Biochemist: The target is a DUF4911 domain-containing protein, and the binder is a nanobody.

Target sequence: MKDKPQTIKATIASGFLDQYIEMLVPALKRKFDVKPGIEGSIFMESGGTDEMLIRFLSNDETAQDIFDFINSKWQFESEPQLIS

Starting nanobody: EVQLLESGGGEVQPGGSLRLSCAASGFTGETLVMSWYRQAPGKQREWVSVIKSSGSTQYAESVKGRFTISRDNAKNTLYLQMSSLRAEDTAVYYCAKFVALSDDDVKVYWGQGTLVTVKP

Here is the predicted structure of the unmutated complex.
């Protein structure tokens, strides 16, 4: 199995991005042994939400496991999306 | 039972002031941040302000200089001091609390809202 770039897109309540980064990065390192990068995308005037991009290297099976963990354990403004 | 209860809303004239309160009770886990949002009729919910556990604060551009977020940790209460109120500030105001229940379990809790009406 080959690792490749993976992206999960999530929508969060504005003002919480730093807390998501501070909590989620260590959780993903601990549970899945990945080194995620997390970026906030500013969609100004978005109705009190921010878009967060979670990027890491993994095979597709691990990416699905990460998505399932995030989607079941973390609260978002809309259901996250696994891209690619 | 976890609960966030907003209070302090009401009717006010343009240029007036109100102080909103959000009392928190029943929470376990670590509170990371607390925040105010608002929603005007027929509009999307809008972020207003946040206060982090460090005490640092941030504000939406539309309220900077007019609103002040603060908290009293001894009373488990979040405040929003609103001044120079305008018609566009009319909305239901909600508080929200970001809580780490564990290293792997993070939730956002919302209050029921308190209505602020700035008369035309």
């Amino acid at each position: 199995m080959k690792d490749k770039p993976q992206t999960i897109k999530a929508t969060i309540a504005s003002g919480f991005l730093d807390q998501y980064i501070e909590m989620l990065v260590p959780a993903l390192k601990r549970k899945f042994d990945v080194k995620p990068g997390i970026e906030g995308s500013i969609f100004m005037e978005s109705g009190g939400t921010d878009e967060m991009l979670i990027r890491f290297l993994s095979n597709d099976e691990t990416a699905q496991d990460i998505f399932d963990f995030i989607n079941s354990k973390w609260q978002f403004e809309s259901e996250p999306q696994l891209i690619s | 039972e976890v609960q966030l209860l907003e209070s302090g809303g009401g009717e006010v004239q343009p240029g007036g002031s109100l102080r909103l309160s959000c009392a928190a009770s029943g929470f376990t886990g670590e509170t990371l941040v607390m925040s105010w949002y608002r929603q005007a009729p027929g509009k999307q919910r809008e972020w207003v302000s946040v206060i982090k556990s460090s005490g640092s604060t941030q504000y939406a551009e539309s309220v900077k200089g007019r609103f002040t977020i603060s908290r009293d940790n001894a009373k488990n209460t979040l405040y929003l001091q609103m001044s120079s109120l305008r018609a566009e500030d009319t909305a239901v105001y909600y508080c929200a609390k970001f809580v780490a229940l564990s290293d792997d379990d993070v939730k956002v809790y919302w209050g029921q809202g308190t209505l602020v009406t700035v008369k035309p």

Where is the site?

Structural biologist: It includes the target's helical residues F16, Q19, Y20, M23, R30, K31 and K73, with loops around S14, G47 and Q75. Numbering is sequential along each chain, not an antibody scheme. All structures and outcomes here are computed rather than measured, so real binding may differ.

Biochemist: With the starting nanobody as the baseline, what do S35→L and V106→L do?

Structural biologist: S35 in CDR1 touches target F16, while V106 in CDR3 lies against target M23 and W74. The mutant is predicted to impair binding. No reliable pose emerges, so crowding by the larger leucines is only a guess.

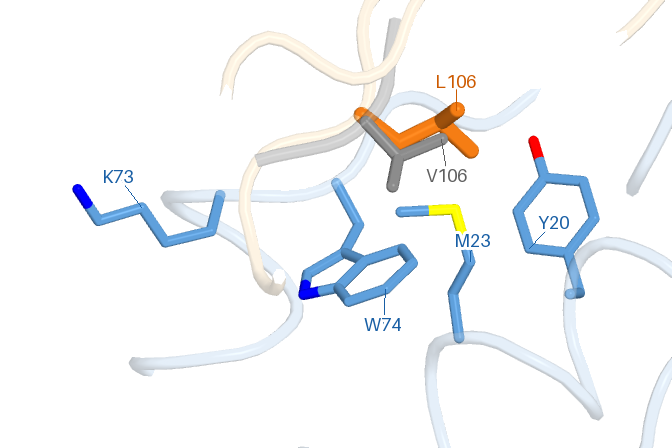
V106→L near target Y20, M23, K73 and W74, with the old side chain gray, the new one orange and target residues blue. Dashes in these pictures mark polar contacts in a single prediction; some don't hold up in repeat predictions, and the text doesn't count them.

Biochemist: What about K97→W?

Structural biologist: K97 in CDR3 makes no consistent target contact. This substitution is predicted to improve binding greatly and enters the baseline. Tryptophan only grazes target F16, but binder V50 gains contact with target G15, and binder F98 and A100 with target M23, although binder K107 loses a hydrogen bond. The ring may act indirectly by supporting CDR3.

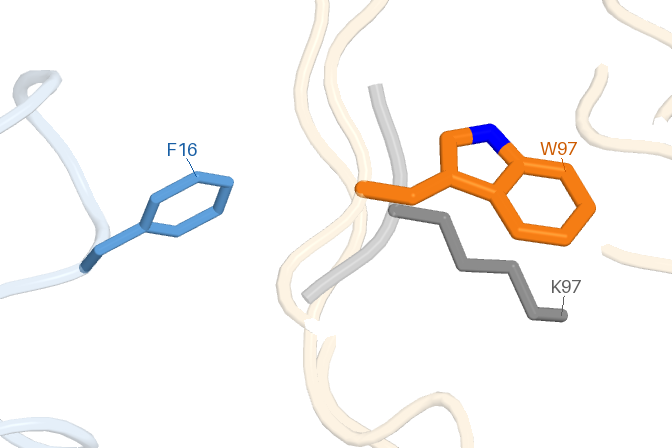
K97→W beside target F16.

Biochemist: And V50→S with S102→V?

Structural biologist: V50 in CDR2 rests against target G15, and S102 in CDR3 brushes target M23. Together the substitutions are predicted to impair binding severely. The pose is uncertain, but serine may cover the target's glycine less well than nonpolar valine.

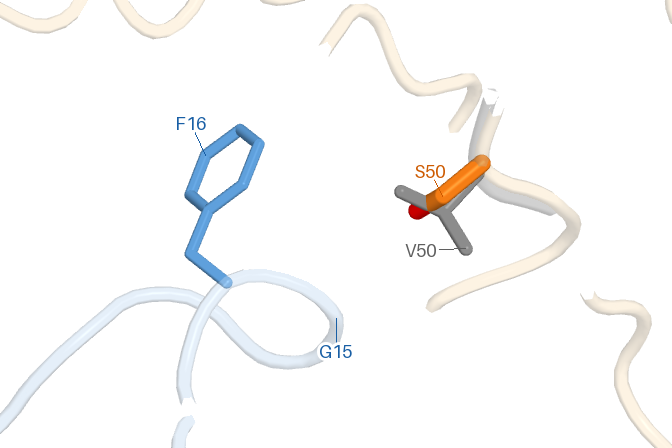
V50→S near target G15 and F16.

Biochemist: How do W97→V and K107→H fare?

Structural biologist: W97 skims target F16, and K107, also in CDR3, skims target S72, K73 and Q75. This pair is predicted to impair binding. Faint contacts with F16 and Q75 remain, but binder D105 leaves target K73. Valine may be too small to support the loop.

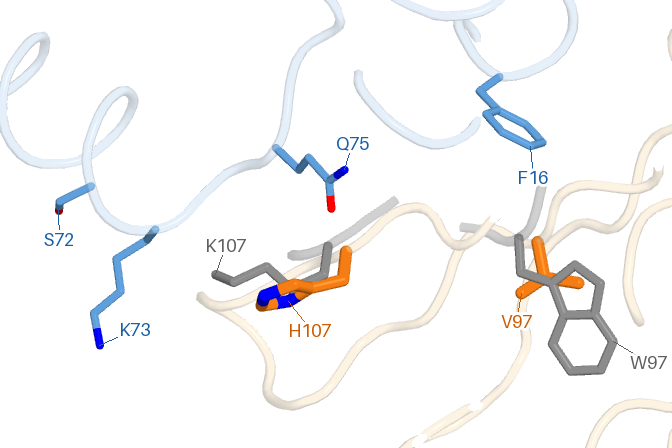
W97→V and K107→H with target F16, S72, K73 and Q75.

Biochemist: What happens with F98→V and D105→L in CDR3?

Structural biologist: F98 nestles among target F16, Q19, Y20 and M23, and D105 touches target K73. The changes are predicted to impair binding sharply, leaving no dependable pose. Valine probably cannot fill the ring's space, though neither substitution appears alone.

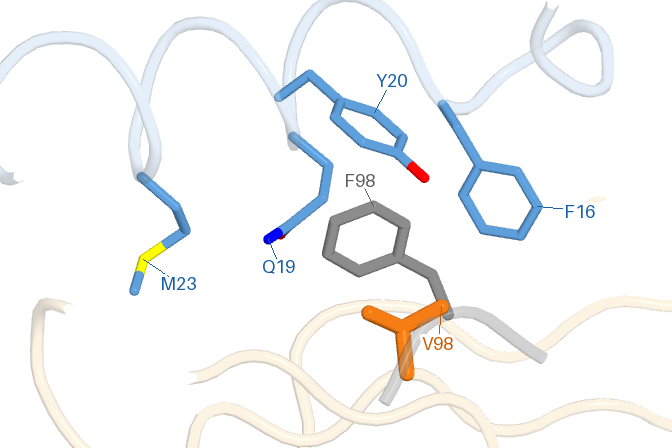
F98→V among target F16, Q19, Y20 and M23.

Biochemist: And A100→S with V106→L?

Structural biologist: Both original CDR3 residues contact target M23. V106 also meets target W74 and forms backbone hydrogen bonds with K73 and Q75. This mutant is predicted to impair binding greatly. Its placement is unresolved, but added polarity or bulk might disturb this hydrophobic patch.

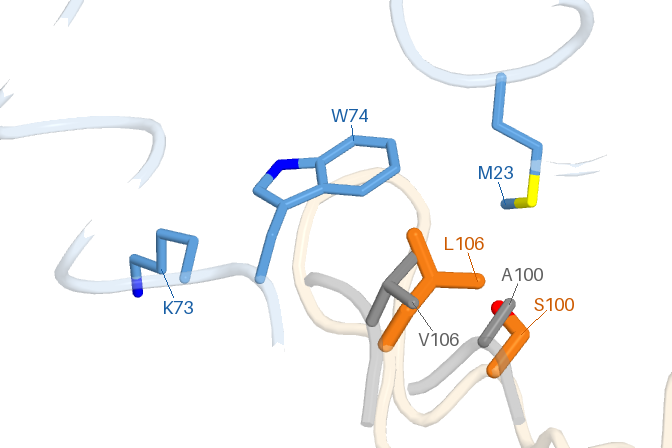
A100→S and V106→L near target M23, K73 and W74.

Biochemist: What of V33→A with D105→T?

Structural biologist: V33 in CDR1 contacts target F16 and Q19, while D105 lies against target K73. The pair is predicted to improve binding, so both join the baseline. Those contacts persist, binder V50 reaches F16, and binder L32 loses Q19. Smaller alanine may allow closer seating, though threonine could also contribute.

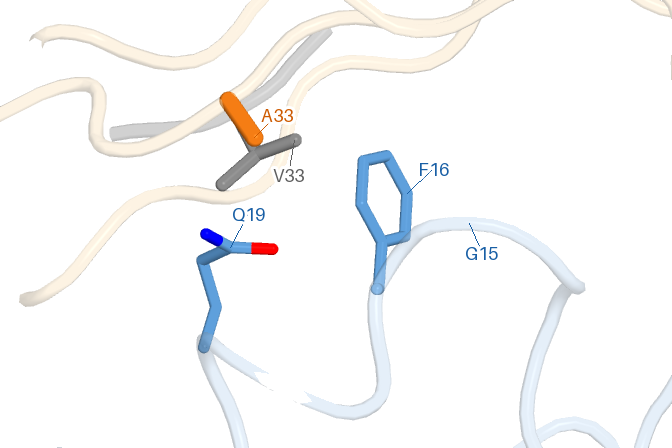
V33→A beside target G15, F16 and Q19.

Biochemist: How about L32→F with A100→S?

Structural biologist: L32 in CDR1 and A100 both touch target M23. Replacing them this way is predicted to impair binding. Both new residues still meet M23, and phenylalanine adds target Q19, so the contacts do not explain the result.

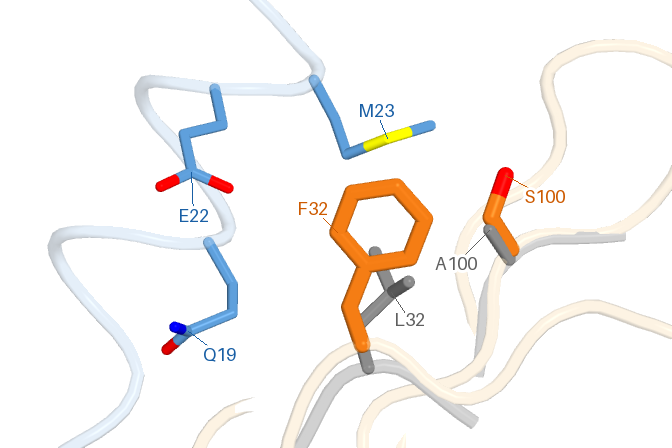
L32→F and A100→S with target Q19, E22 and M23.

Biochemist: And D103→P with K107→H?

Structural biologist: D103 in CDR3 forms a salt bridge with target K73, and K107 lightly touches target Q75. The mutant is predicted to improve binding and becomes the baseline. Proline gives up the bridge and only brushes the target, but histidine rests against Q75 and hydrogen-bonds to it. Binder R45 also gains target G47. Proline may stiffen the loop while histidine anchors it, but their effects cannot be separated.

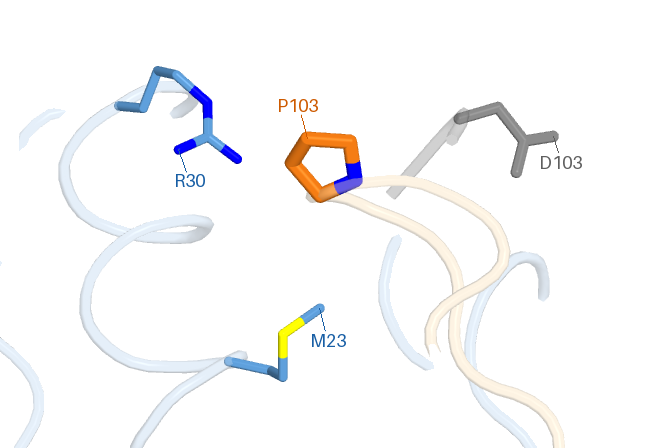
D103→P near target M23 and R30, with the old binder laid onto the new pose.

Biochemist: What do T105→A and H107→P do?

Structural biologist: T105 contacts target K73, and H107 bonds to target Q75. These substitutions are predicted to impair binding heavily, with no trustworthy pose. Proline cannot make histidine's bond and may distort the neighboring backbone, which pairs with the target.

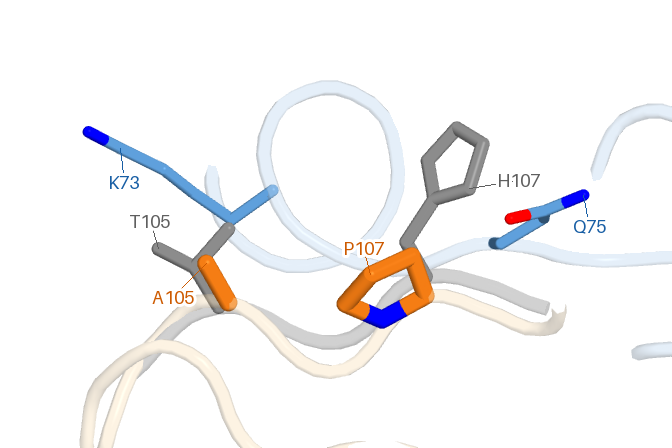
T105→A and H107→P beside target K73 and Q75.

Biochemist: What about D104→K alone?

Structural biologist: D104 in CDR3 forms salt bridges with target R30 and K31, touches F69 and makes a backbone hydrogen bond to W74. Reversing its charge is predicted to impair binding greatly. The complex cannot be placed confidently, but repulsion from the basic pair is a likely cause.

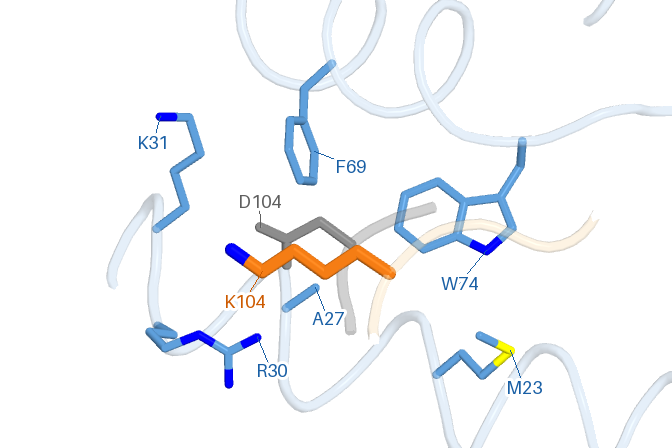
D104→K near target R30, K31, F69 and W74.

Biochemist: And D104→K together with S35→G?

Structural biologist: D104 has those salt bridges, and S35 meets target F16. This combination, too, is predicted to impair binding severely. Here a pose forms, with lysine close to the like charge of target K31, supporting the idea of repulsion. Glycine hardly reaches F16.

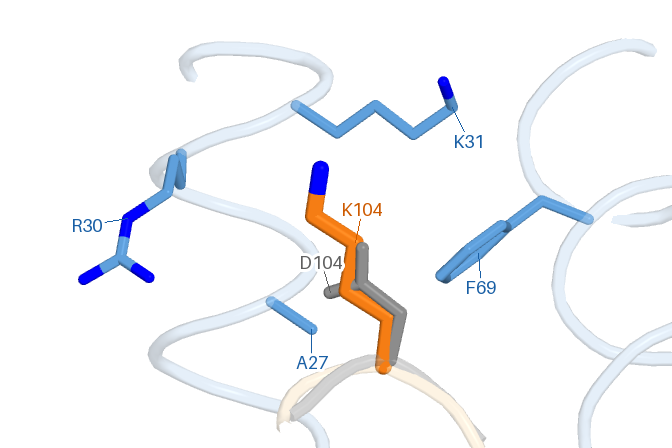
D104→K with target A27, R30, K31 and F69.

Biochemist: How do M34→E and V108→L fare?

Structural biologist: M34 in CDR1 grazes target F16. V108 in CDR3 sits against that ring, its backbone bonded to target Q75. The pair is predicted to impair binding markedly. Those contacts survive, but binder framework residue W110 loses its packing and hydrogen bond with target E77. Leucine may displace it, or glutamate may unsettle a normally buried position.

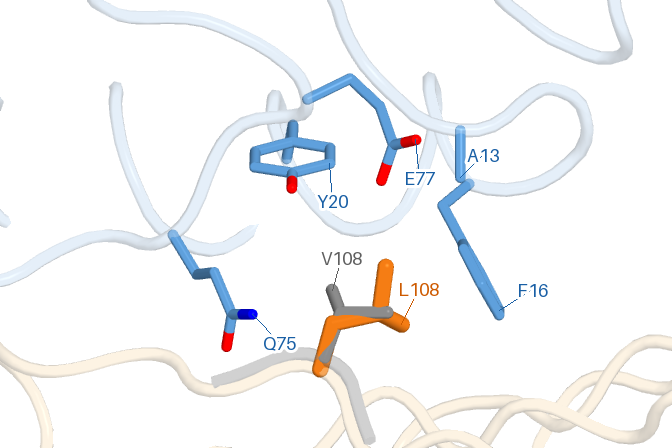
V108→L among target A13, F16, Y20, Q75 and E77.

Biochemist: And P103→M with V108→Q?

Structural biologist: P103 brushes target M23, A27, R30 and W74, while V108 contacts target F16 and Q75. The mutant is predicted to impair binding greatly. Methionine settles against R30 and glutamine hydrogen-bonds to target Y20, yet binder W110 and R45 lose contacts with target E77 and G47, respectively. The repeated W110 loss suggests that longer side chains fit poorly at 108.

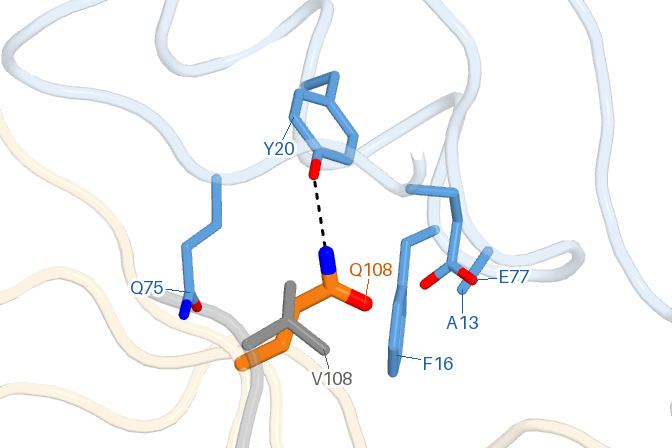
V108→Q among target A13, F16, Y20, Q75 and E77.

Biochemist: What about A33→T with D104→E?

Structural biologist: A33 touches target F16 and Q19, and D104 pairs with target R30 and K31. These changes are predicted to impair binding sharply. The salt bridges persist and threonine adds a hydrogen bond to Q19, but binder V50 and W110 lose packing against target F16 and E77, respectively. The extra bulk may shift the nanobody.

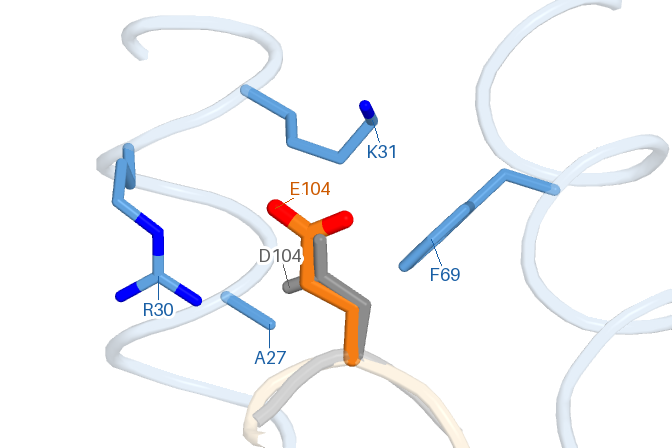
D104→E near target A27, R30, K31 and F69.

Biochemist: And L32→V with V106→L?

Structural biologist: Both original residues meet target M23, and V106 also lies against target W74. This mutant is predicted to impair binding severely and yields no reliable pose. Every mutant carrying V106→L lacks one, which suggests a tight space there, although that substitution never appears alone.

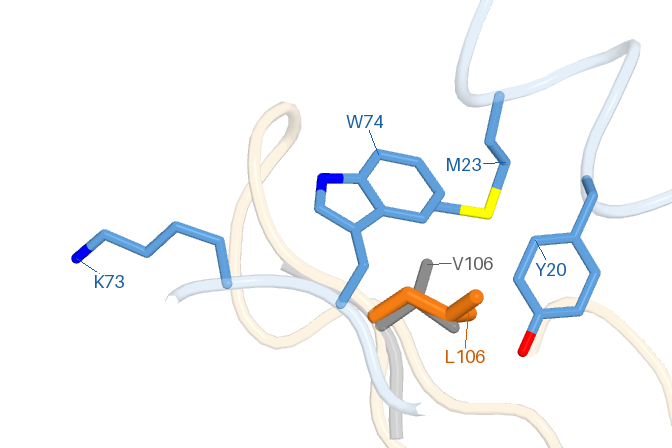
V106→L beside target Y20, M23, K73 and W74.

Biochemist: Which variant ranks highest overall?

Structural biologist: The one carrying V33→A, K97→W, D103→P, D105→T and K107→H. Together they are predicted to improve binding greatly over the start, with a confidently modelled interface.

Its sequence: EVQLLESGGGEVQPGGSLRLSCAASGFTGETLAMSWYRQAPGKQREWVSVIKSSGSTQYAESVKGRFTISRDNAKNTLYLQMSSLRAEDTAVYYCAWFVALSPDTVHVYWGQGTLVTVKP

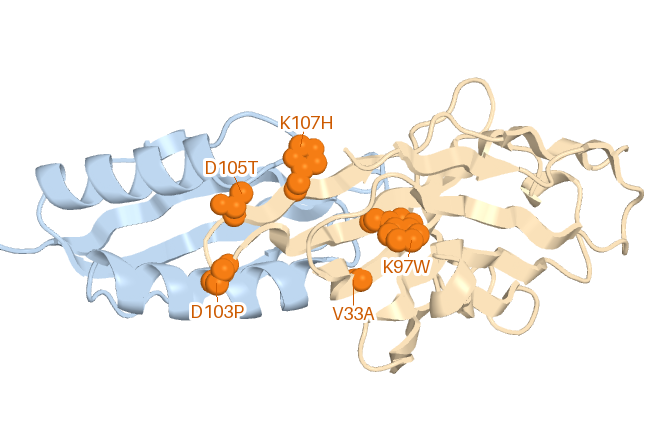
The whole final complex, with the target pale blue, the binder pale orange and side chains that differ from the start as orange spheres.

Biochemist: So what does this target want from a binder?

Structural biologist: The predictions favor nonpolar cover over target F16 and M23: an aromatic ring at binder position 98, leucine at 32, alanines at 33 and 100, and valines at 50, 106 and 108. They also favor tryptophan at 97 and proline at 103, probably to shape CDR3, with aspartate at 104 facing target R30 and K31, and histidine at 107 meeting target Q75. Binder framework residues Y37, R45, W47 and W110 hold the adjoining target loops.

They disfavor positive charge at 104 most directly. Paired substitutions also argue against proline at 107 and extra bulk at 33, 104, 106 or 108, even where a larger side chain offers another hydrogen bond.